The surface we are looking at belongs to a bacterial YCII-related domain-containing protein. It runs from a strand through a loop into the start of a helix, and takes in a second loop and the edge of another strand. The binder covering it was an antibody Fv, with its VH and VL chains each numbered sequentially.

The target sequence: MFIISLNYIKAIGEIEAHIDAHNDFLNKYYADRKFLISGRKNPRTGGIIIAQNATIEEIKEIIKEDPFHQYEVAEYEITEFLPTKFNADLKTILQAL

The starting design: VH: EVQLVESGGGVVQPGRSLRLSCAASGFTFSSYFMHWVRQAPGRGLEWVAVISRRGRTTHYVDSVKGRFTISRDNSKNTLYLQMNSLRAEDTAVYFCASEEIEDDYTKLYWGQGTLVTVSS VL: DIQMTQSPSSLSASVGDRVTITCRASQSVSKYLNWYQQKPGKAPNLLIFAASKLESGVPSRFSGSGSGTEFTLTISSLQPEDFAAYYCLQLYDYPFTFGQGTRLEIK

Predicted structure:
Amino acid sequence: MFIISLNYIKAIGEIEAHIDAHNDFLNKYYADRKFLISGRKNPRTGGIIIAQNATIEEIKEIIKEDPFHQYEVAEYEITEFLPTKFNADLKTILQAL
Amino acid sequence: EVQLVESGGGVVQPGRSLRLSCAASGFTFSSYFMHWVRQAPGRGLEWVAVISRRGRTTHYVDSVKGRFTISRDNSKNTLYLQMNSLRAEDTAVYFCASEEIEDDYTKLYWGQGTLVTVSS
Amino acid sequence: DIQMTQSPSSLSASVGDRVTITCRASQSVSKYLNWYQQKPGKAPNLLIFAASKLESGVPSRFSGSGSGTEFTLTISSLQPEDFAAYYCLQLYDYPFTFGQGTRLEIK
């Protein structure tokens, strides 16, 4: 599984100009079952995407499709982790490993 | 406590250069966008420049673009403004400011300023 | 660039008066608008952020309202220490821009 951390590098108005296209990008990869959950950071310095069912090389290519990447309004940090403990209610969702 | 202390102001002739510094303390400097704002004597406030957390992006007001360079050294908790080709209209108090975000709202917190006077 | 038009440019009022200062933006800045107070020879101090949220330590007689293009700062009962210059600032898009300022004088 991956934590994709986005950090904004421009003013909020530039982020909001691309937010609808960014949401379309997210919906594509939710539909492809690669994105599990995403949201804004608090404070609003960026966002987080939790991804699965992909290799690190696939994640790097997926990121290039994000309007926030294409318009250079965010930086990306990718952390891969192996889920070894989780709430039992999530077992079916997380057993891809 | 957040503290921003500007220095390096002074009197210079037109066409000369000056470098301002801003020493930051009381917060994690590398986590903040940093700004310069100026105020000409008896005038309103004018935003000058911004630099992102790691210095990867910058933006300038048009009147200083190509002449001023904002930079930062996160290992020294210091913000800089290199001012080249100074003009009389650059005469102002220069404030260092940190961009704090609380929830989804933006605030600027200010230093006390340093005076730059450009005159013959 | 987003222009901020602030009014009035100067204002005289008596202690206890209700005072209103306005800012208009040339395009929407959502709620990314701050109000600052500046006393002579001092740095600006934050009063209101996010158009309407009171900064810690600021007296409750200060309030802000608005969203999008039109914003107000209200002082509900003017005090002698409120003599200062007041500025709005949009923080939506670069360049960040200030209103021209309002000089508040107490009679």
């Amino acid at each position: 599984m991956f934590i994709i951390s986005l950090n904004y590098i421009k003013a909020i108005g530039e982020i909001e100009a691309h937010i609808d296209a960014h949401n379309d990008f997210l919906n594509k990869y939710y539909a492809d079952r690669k994105f599990l959950i995403s949201g804004r950071k608090n404070p609003r310095t960026g966002g987080i995407i939790i991804a699965q069912n992909a290799t690190i090389e696939e994640i790097k290519e997926i990121i290039k499709e994000d309007p926030f990447h294409q318009y250079e309004v965010a930086e990306y940090e990718i952390t891969e982790f192996l889920p070894t403990k989780f709430n039992a209610d999530l077992k079916t969702i997380l057993q891809a490993l | 406590e957040v503290q921003l202390v500007e220095s390096g102001g002074g009197v210079v002739q037109p066409g000369r250069s000056l470098r301002l510094s801003c020493a930051a303390s009381g917060f994690t400097f590398s986590s903040y966008f940093m700004h310069w704002v100026r105020q000409a004597p008896g005038r309103g406030l004018e935003w000058v420049a911004v630099i992102s957390r790691r210095g990867r992006t910058t933006h300038y007001v048009d009147s200083v673009k190509g002449r001023f360079t904002i930079s930062r050294d996160n290992s020294k908790n210091t913000l800089y403004l290199q001012m080249n080709s100074l003009r009389a209209e650059d005469t102002a108090v220069y404030f260092c400011a940190s961009e704090e975000i609380e929830d989804d709202y933006t605030k600027l917190y200010w230093g006390q300023g340093t005076l730059v006077t450009v005159s013959s | 660039d987003i222009q901020m038009t602030q009014s009035p440019s100067s204002l005289s009022a008596s202690v206890g008066d209700r005072v209103t200062i306005t800012c208009r933006a040339s395009q929407s800045v959502s709620k990314y608008l701050n109000w600052y107070q500046q006393k002579p020879g001092k740095a600006p101090n934050l009063l209101i952020f996010a158009a309407s949220k009171l900064e810690s330590g600021v007296p409750s007689r200060f309030s802000g309202s608005g969203s999008g293009t039109e914003f107000t700062l209200t002082i509900s009962s003017l005090q002698p220490e409120d003599f200062a210059a007041y500025y709005c600032l949009q923080l939506y898009d670069y360049p960040f821009t200030f209103g021209q300022g309002t000089r508040l004088e107490i009679k």

Every structure and binding outcome here came from computation, and none was measured in the laboratory.

At the start, VH F33 and CDR-H2 gathered around target I9, with CDR-H2 also reaching E75. CDR-H3 lay against target P43 and R44, while VL covered the stretch from K10 to E16. Each step made one mutation in the best design so far, which I will call the parent.

## Step 1: VL D93L

We begin in CDR-L3, where VL D93 held its negative charge close to that of target E14. With D93L, the design was predicted to bind better, and it became the parent. The leucine rested against target G13 and E14 in the helix. Relief of charge repulsion probably helped, as may the new nonpolar contact.

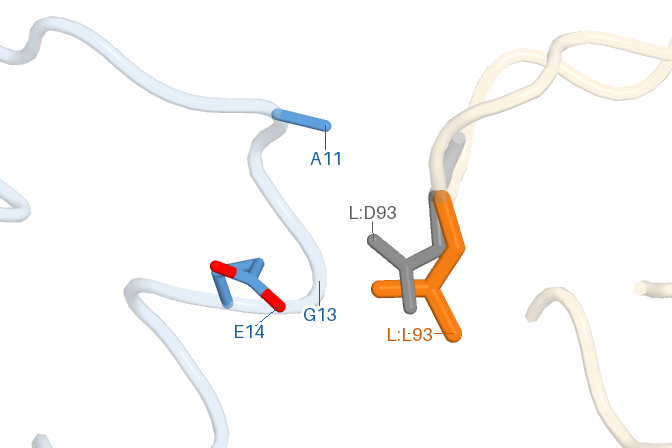
VL D93L beside target A11, G13 and E14, with the old side chain in gray, the new one in orange and target residues in blue. Dashes in these pictures mark polar contacts in a single prediction; the text follows the consensus of the predictions, so the two can differ.

## Step 2: VL Y94V

Next door, VL Y94 lay across target K10 and A11. Changing it to valine lowered predicted affinity, so the tyrosine stayed. Valine lost K10 and only grazed A11, which suggests that it was too short to cover this loop.

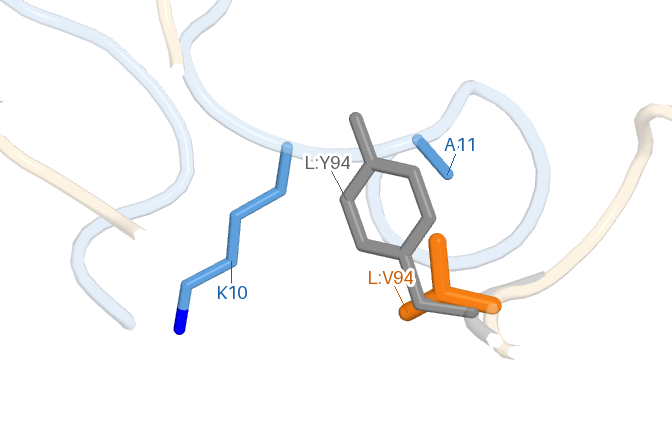
VL Y94V with target K10 and A11.

## Step 3: VH T57Y

In CDR-H2, VH T57 touched target I9 and hydrogen-bonded to its backbone. T57Y ranked about level with the parent and was not kept. Tyrosine gave up the hydrogen bond but leaned on both I9 and K10, so the broader contact may have offset the loss.

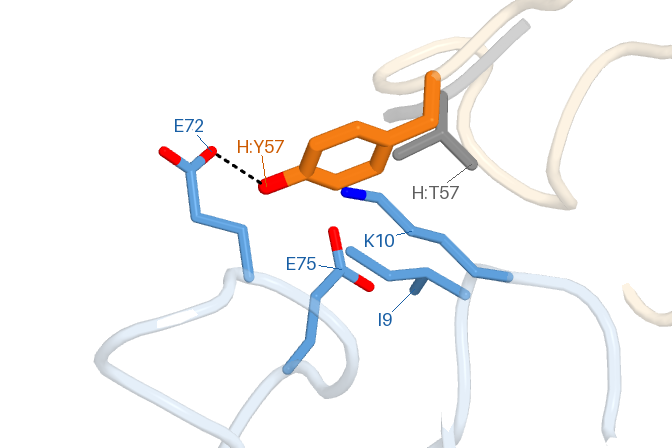
VH T57Y with target I9, K10, E72 and E75.

## Step 4: VH D104G

VH D104, in CDR-H3, sat against target R44. Replacing it with glycine left predicted affinity essentially unchanged, and the parent stood. Glycine hardly reached R44, and neighboring VH D103 lost its backbone hydrogen bond to that residue. Either these contacts mattered little in this parent, or a new one between VH R56 and target I9 compensated.

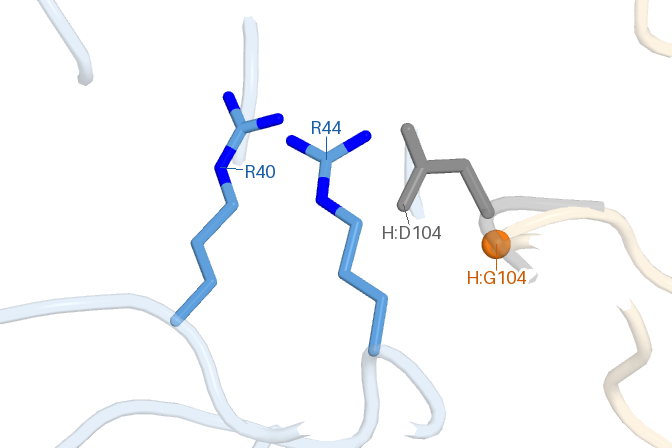
VH D104G with target R40 and R44.

## Step 5: VH Y105N

One position along, VH Y105 had no lasting contact with the target. Y105N ranked higher and joined VL D93L in the parent.

The asparagine made no lasting contact either, but its surroundings changed. VH D104 gained a salt bridge to target R44, and VH R56 settled against I9. Meanwhile, VH R54 lost a salt bridge to target E77, and VL Y32 a hydrogen bond to E16. I would infer an indirect benefit, perhaps because a smaller side chain let CDR-H3 present D104 more favorably.

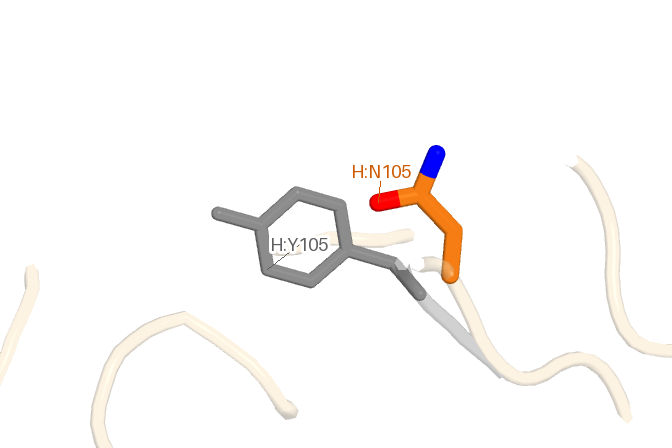
VH Y105N, with no target residue near enough to be drawn.

## Step 6: VH F33D

Now to CDR-H1, where the ring of VH F33 met target I9 and K10. The F33D mutant was predicted to bind worse and was dropped. Aspartate kept no stable hold on the target, and VH R53 lost its hydrogen bond to the backbone of target Y8. A short, charged group was probably a poor replacement for a ring against isoleucine.

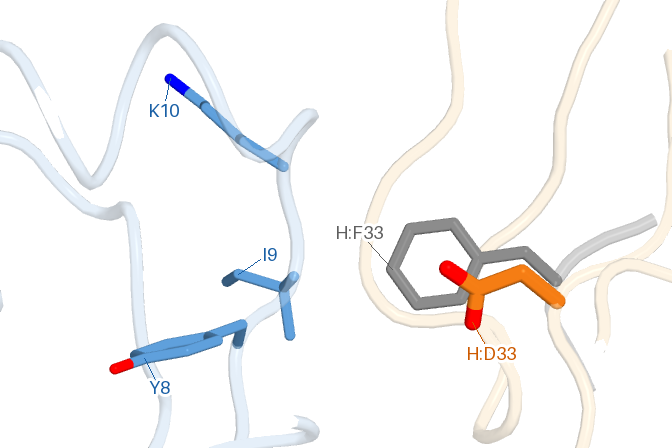
VH F33D with target Y8, I9 and K10.

## Step 7: VH T57R

By now VH T57 touched target K10 as well as I9, and still bonded to the I9 backbone. Predicted affinity was lower with T57R, so threonine remained.

Arginine stayed against I9 and formed a salt bridge with target E72, but lost K10 and the backbone bond. VH S52 and R56 also came away from I9, and VH F33 from K10. Since tyrosine had been tolerated without that bond, the likelier cost was looser packing around this loop, which the salt bridge did not repay.

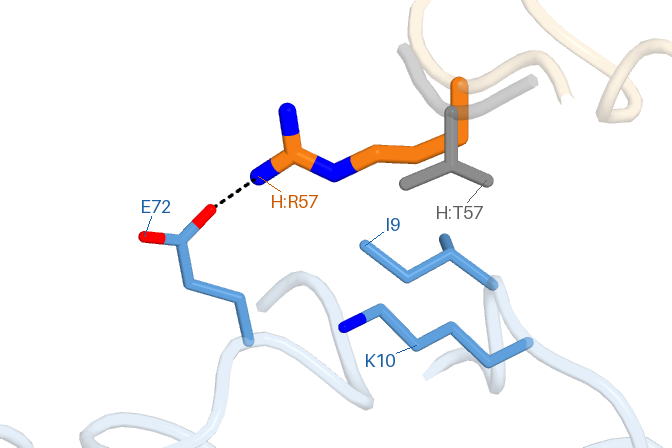
VH T57R with target I9, K10 and E72.

## Step 8: VH D103E

VH D103 held target R44 through a hydrogen bond between their backbones. D103E made no appreciable difference to the ranking and was not carried forward. Glutamate kept the same bond, as we might expect when the main chain does the work.

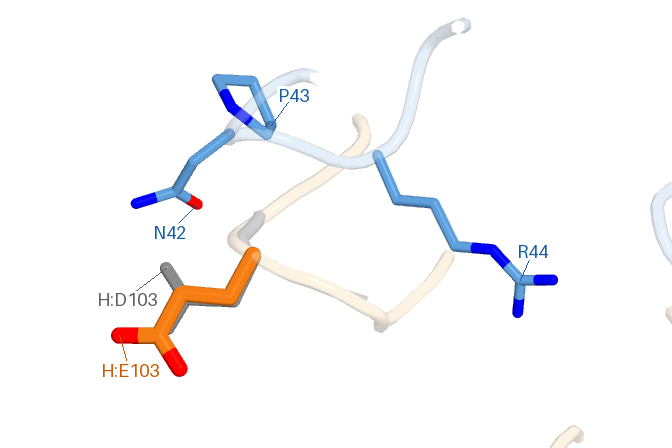
VH D103E with target N42, P43 and R44.

## Step 9: VL F96N

Back in CDR-L3, VL F96 only brushed target A11. The F96N design was predicted to bind about as well as the parent, which was retained. Asparagine had no persistent target contact, while VH D104 picked up a salt bridge to target R40. The ring apparently contributed little directly, and the extra bridge brought no net gain.

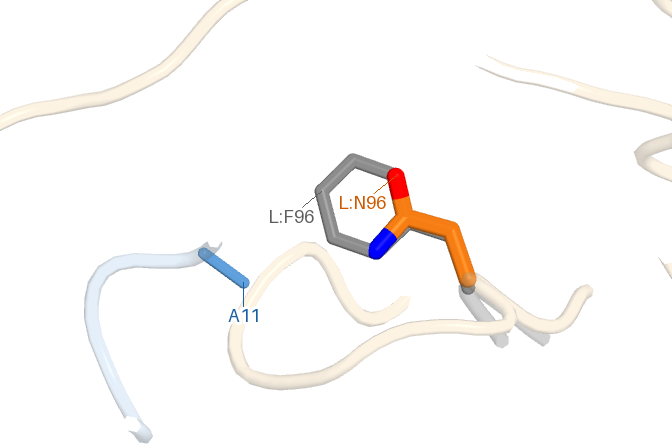
VL F96N with target A11.

## Step 10: VL L91F

In the same loop, VL L91 made only glancing contact with target I12. Predicted affinity fell sharply with L91F, and the mutation was discarded.

Phenylalanine engaged I12 no more closely. Elsewhere, VL Y92 lost target I12, VH I101 lost T45, and the salt bridge from VH D104 to R44 disappeared, although VL Y32 gained contact with E16. The larger ring may have displaced loops in both chains.

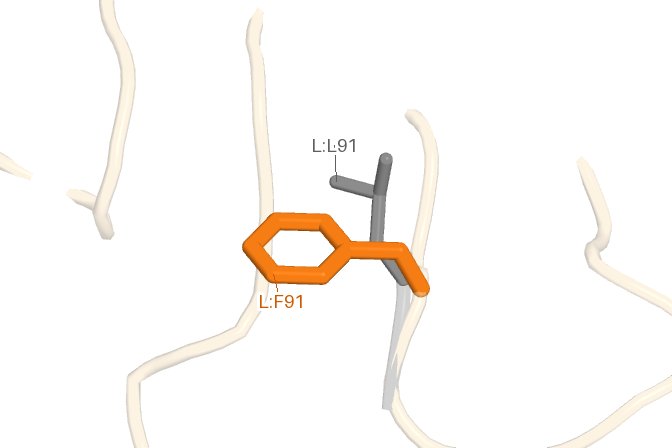
VL L91F, with no target residue near enough to be drawn.

## Step 11: VH R54F

VH R54, in CDR-H2, formed a salt bridge with target E75. R54F ranked lower, leaving the parent as it was. Phenylalanine scarcely touched E75 and no other contacts changed, so the lost charge pairing is the natural explanation.

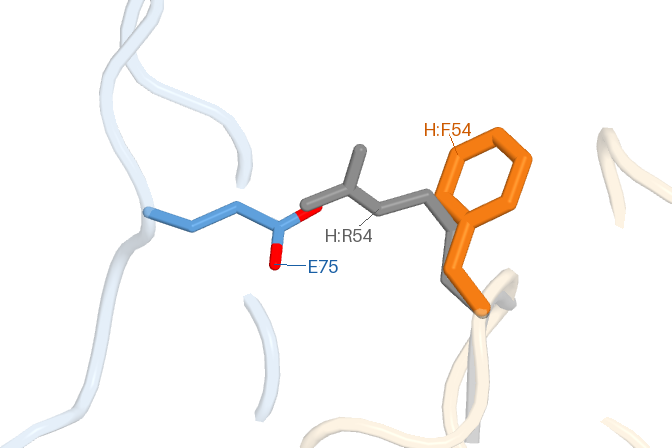
VH R54F with target E75.

## Step 12: VH D104G

Here D104G was made in the parent carrying VH N105, where VH D104 both touched target R44 and formed a salt bridge to it. This time the mutant was predicted to bind much worse, and the aspartate stayed.

As before, glycine hardly reached R44 and the backbone bond from VH D103 vanished. But now the salt bridge went too, and VL Y92 lost its contact with target I12 and its hydrogen bond to E16. New contacts from VH R54 and VL Y32 did not make up for this. Y105N seems to have made the aspartate important, showing how a mutation's effect can depend on its parent.

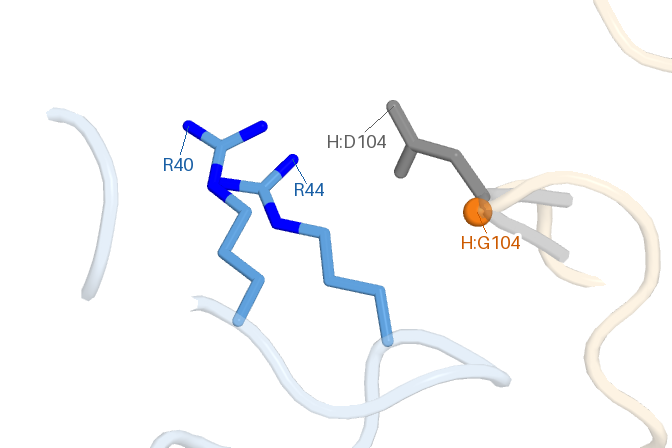
VH D104G with target R40 and R44.

## Step 13: VL L91I

L91I changed the branching, but not the size, of the VL leucine that skimmed target I12. It ranked below the parent and was set aside. Isoleucine skimmed I12 too, while VL Y92 stopped packing against target E16 and VL Y32 gained a hydrogen bond to it. Those shifts explain little, but together with L91F, the result suggests that leucine's particular shape supports the loop.

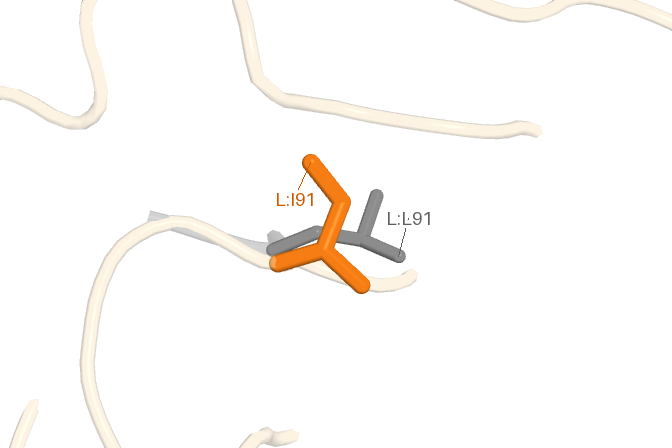
VL L91I, with no target residue near enough to be drawn.

## Step 14: VH F33Y

F33Y added a hydroxyl to the VH ring lying against target I9 and K10. Predicted affinity was far lower, so phenylalanine remained.

Tyrosine kept that packing and even hydrogen-bonded to the backbone of target Y8, I9 and K10. However, VH I101 lost contact with target R44, and VL Y92 no longer packed against E16. The contacts do not readily explain so large a drop. Perhaps burying the hydroxyl cost more than its bonds returned, which would fit with aspartate also faring poorly here.

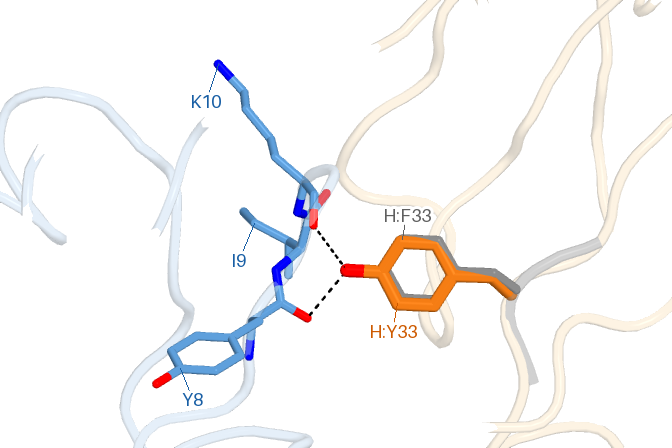
VH F33Y with target Y8, I9 and K10.

## Step 15: VH T57Y

T57Y was tried again in the newer parent, where VH T57 contacted target I9 and K10 and bonded to the I9 backbone. Once more the ranking barely moved, and the parent was kept. Tyrosine covered both residues without the hydrogen bond, while VH F33 lost target K10 and VL Y92 lost its packing against E16. The ring's own contact presumably balanced those losses.

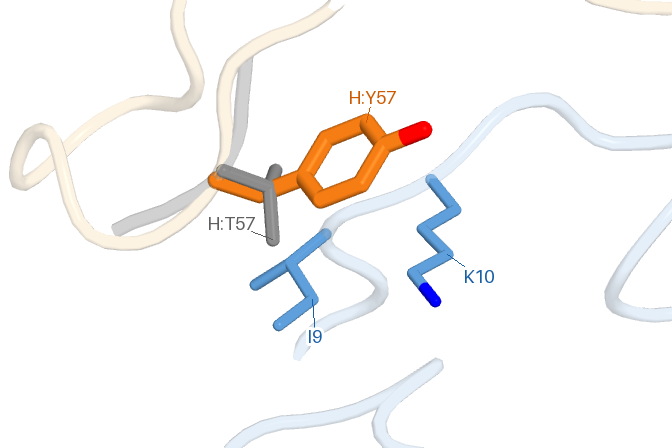
VH T57Y with target I9 and K10.

## The final design and what the target wants

The best design overall came from step 5 and carried VL D93L + VH Y105N. It was predicted to bind far better than the starting design, though confidence in its modelled interface was only moderate.

The final design: VH: EVQLVESGGGVVQPGRSLRLSCAASGFTFSSYFMHWVRQAPGRGLEWVAVISRRGRTTHYVDSVKGRFTISRDNSKNTLYLQMNSLRAEDTAVYFCASEEIEDDNTKLYWGQGTLVTVSS VL: DIQMTQSPSSLSASVGDRVTITCRASQSVSKYLNWYQQKPGKAPNLLIFAASKLESGVPSRFSGSGSGTEFTLTISSLQPEDFAAYYCLQLYLYPFTFGQGTRLEIK

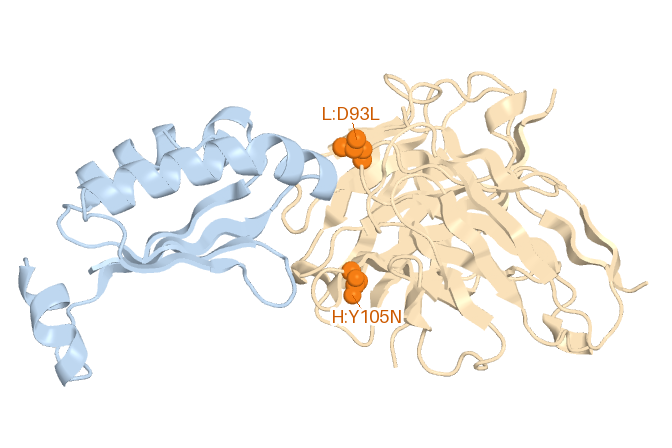
The whole final complex, with the target in pale blue, the binder in pale orange and the side chains that differ from the start as orange spheres.

So what did the predictions favor? Over the target's I9–A11 loop, they favored aromatic cover from phenylalanine at VH 33 and tyrosine at VL 94, with either threonine or tyrosine at VH 57. Beside target G13 and E14, they preferred leucine to aspartate at VL 93. Target E75 suited a positive partner at VH 54, and R44 suited aspartate at VH 104 once asparagine occupied VH 105. VH 103 held the R44 backbone with either acidic residue. VH R53 and I101 and VL Y32 and Y92 also carried the interface, but were never varied.

The predictions argued against a like charge near target E14, polar groups at VH 33, arginine at VH 57, a short side chain at VL 94, and reshaping the leucine at VL 91. Above all, they favored keeping the existing packing and charge pairs intact, since an added hydrogen bond or salt bridge did not by itself mean higher predicted affinity.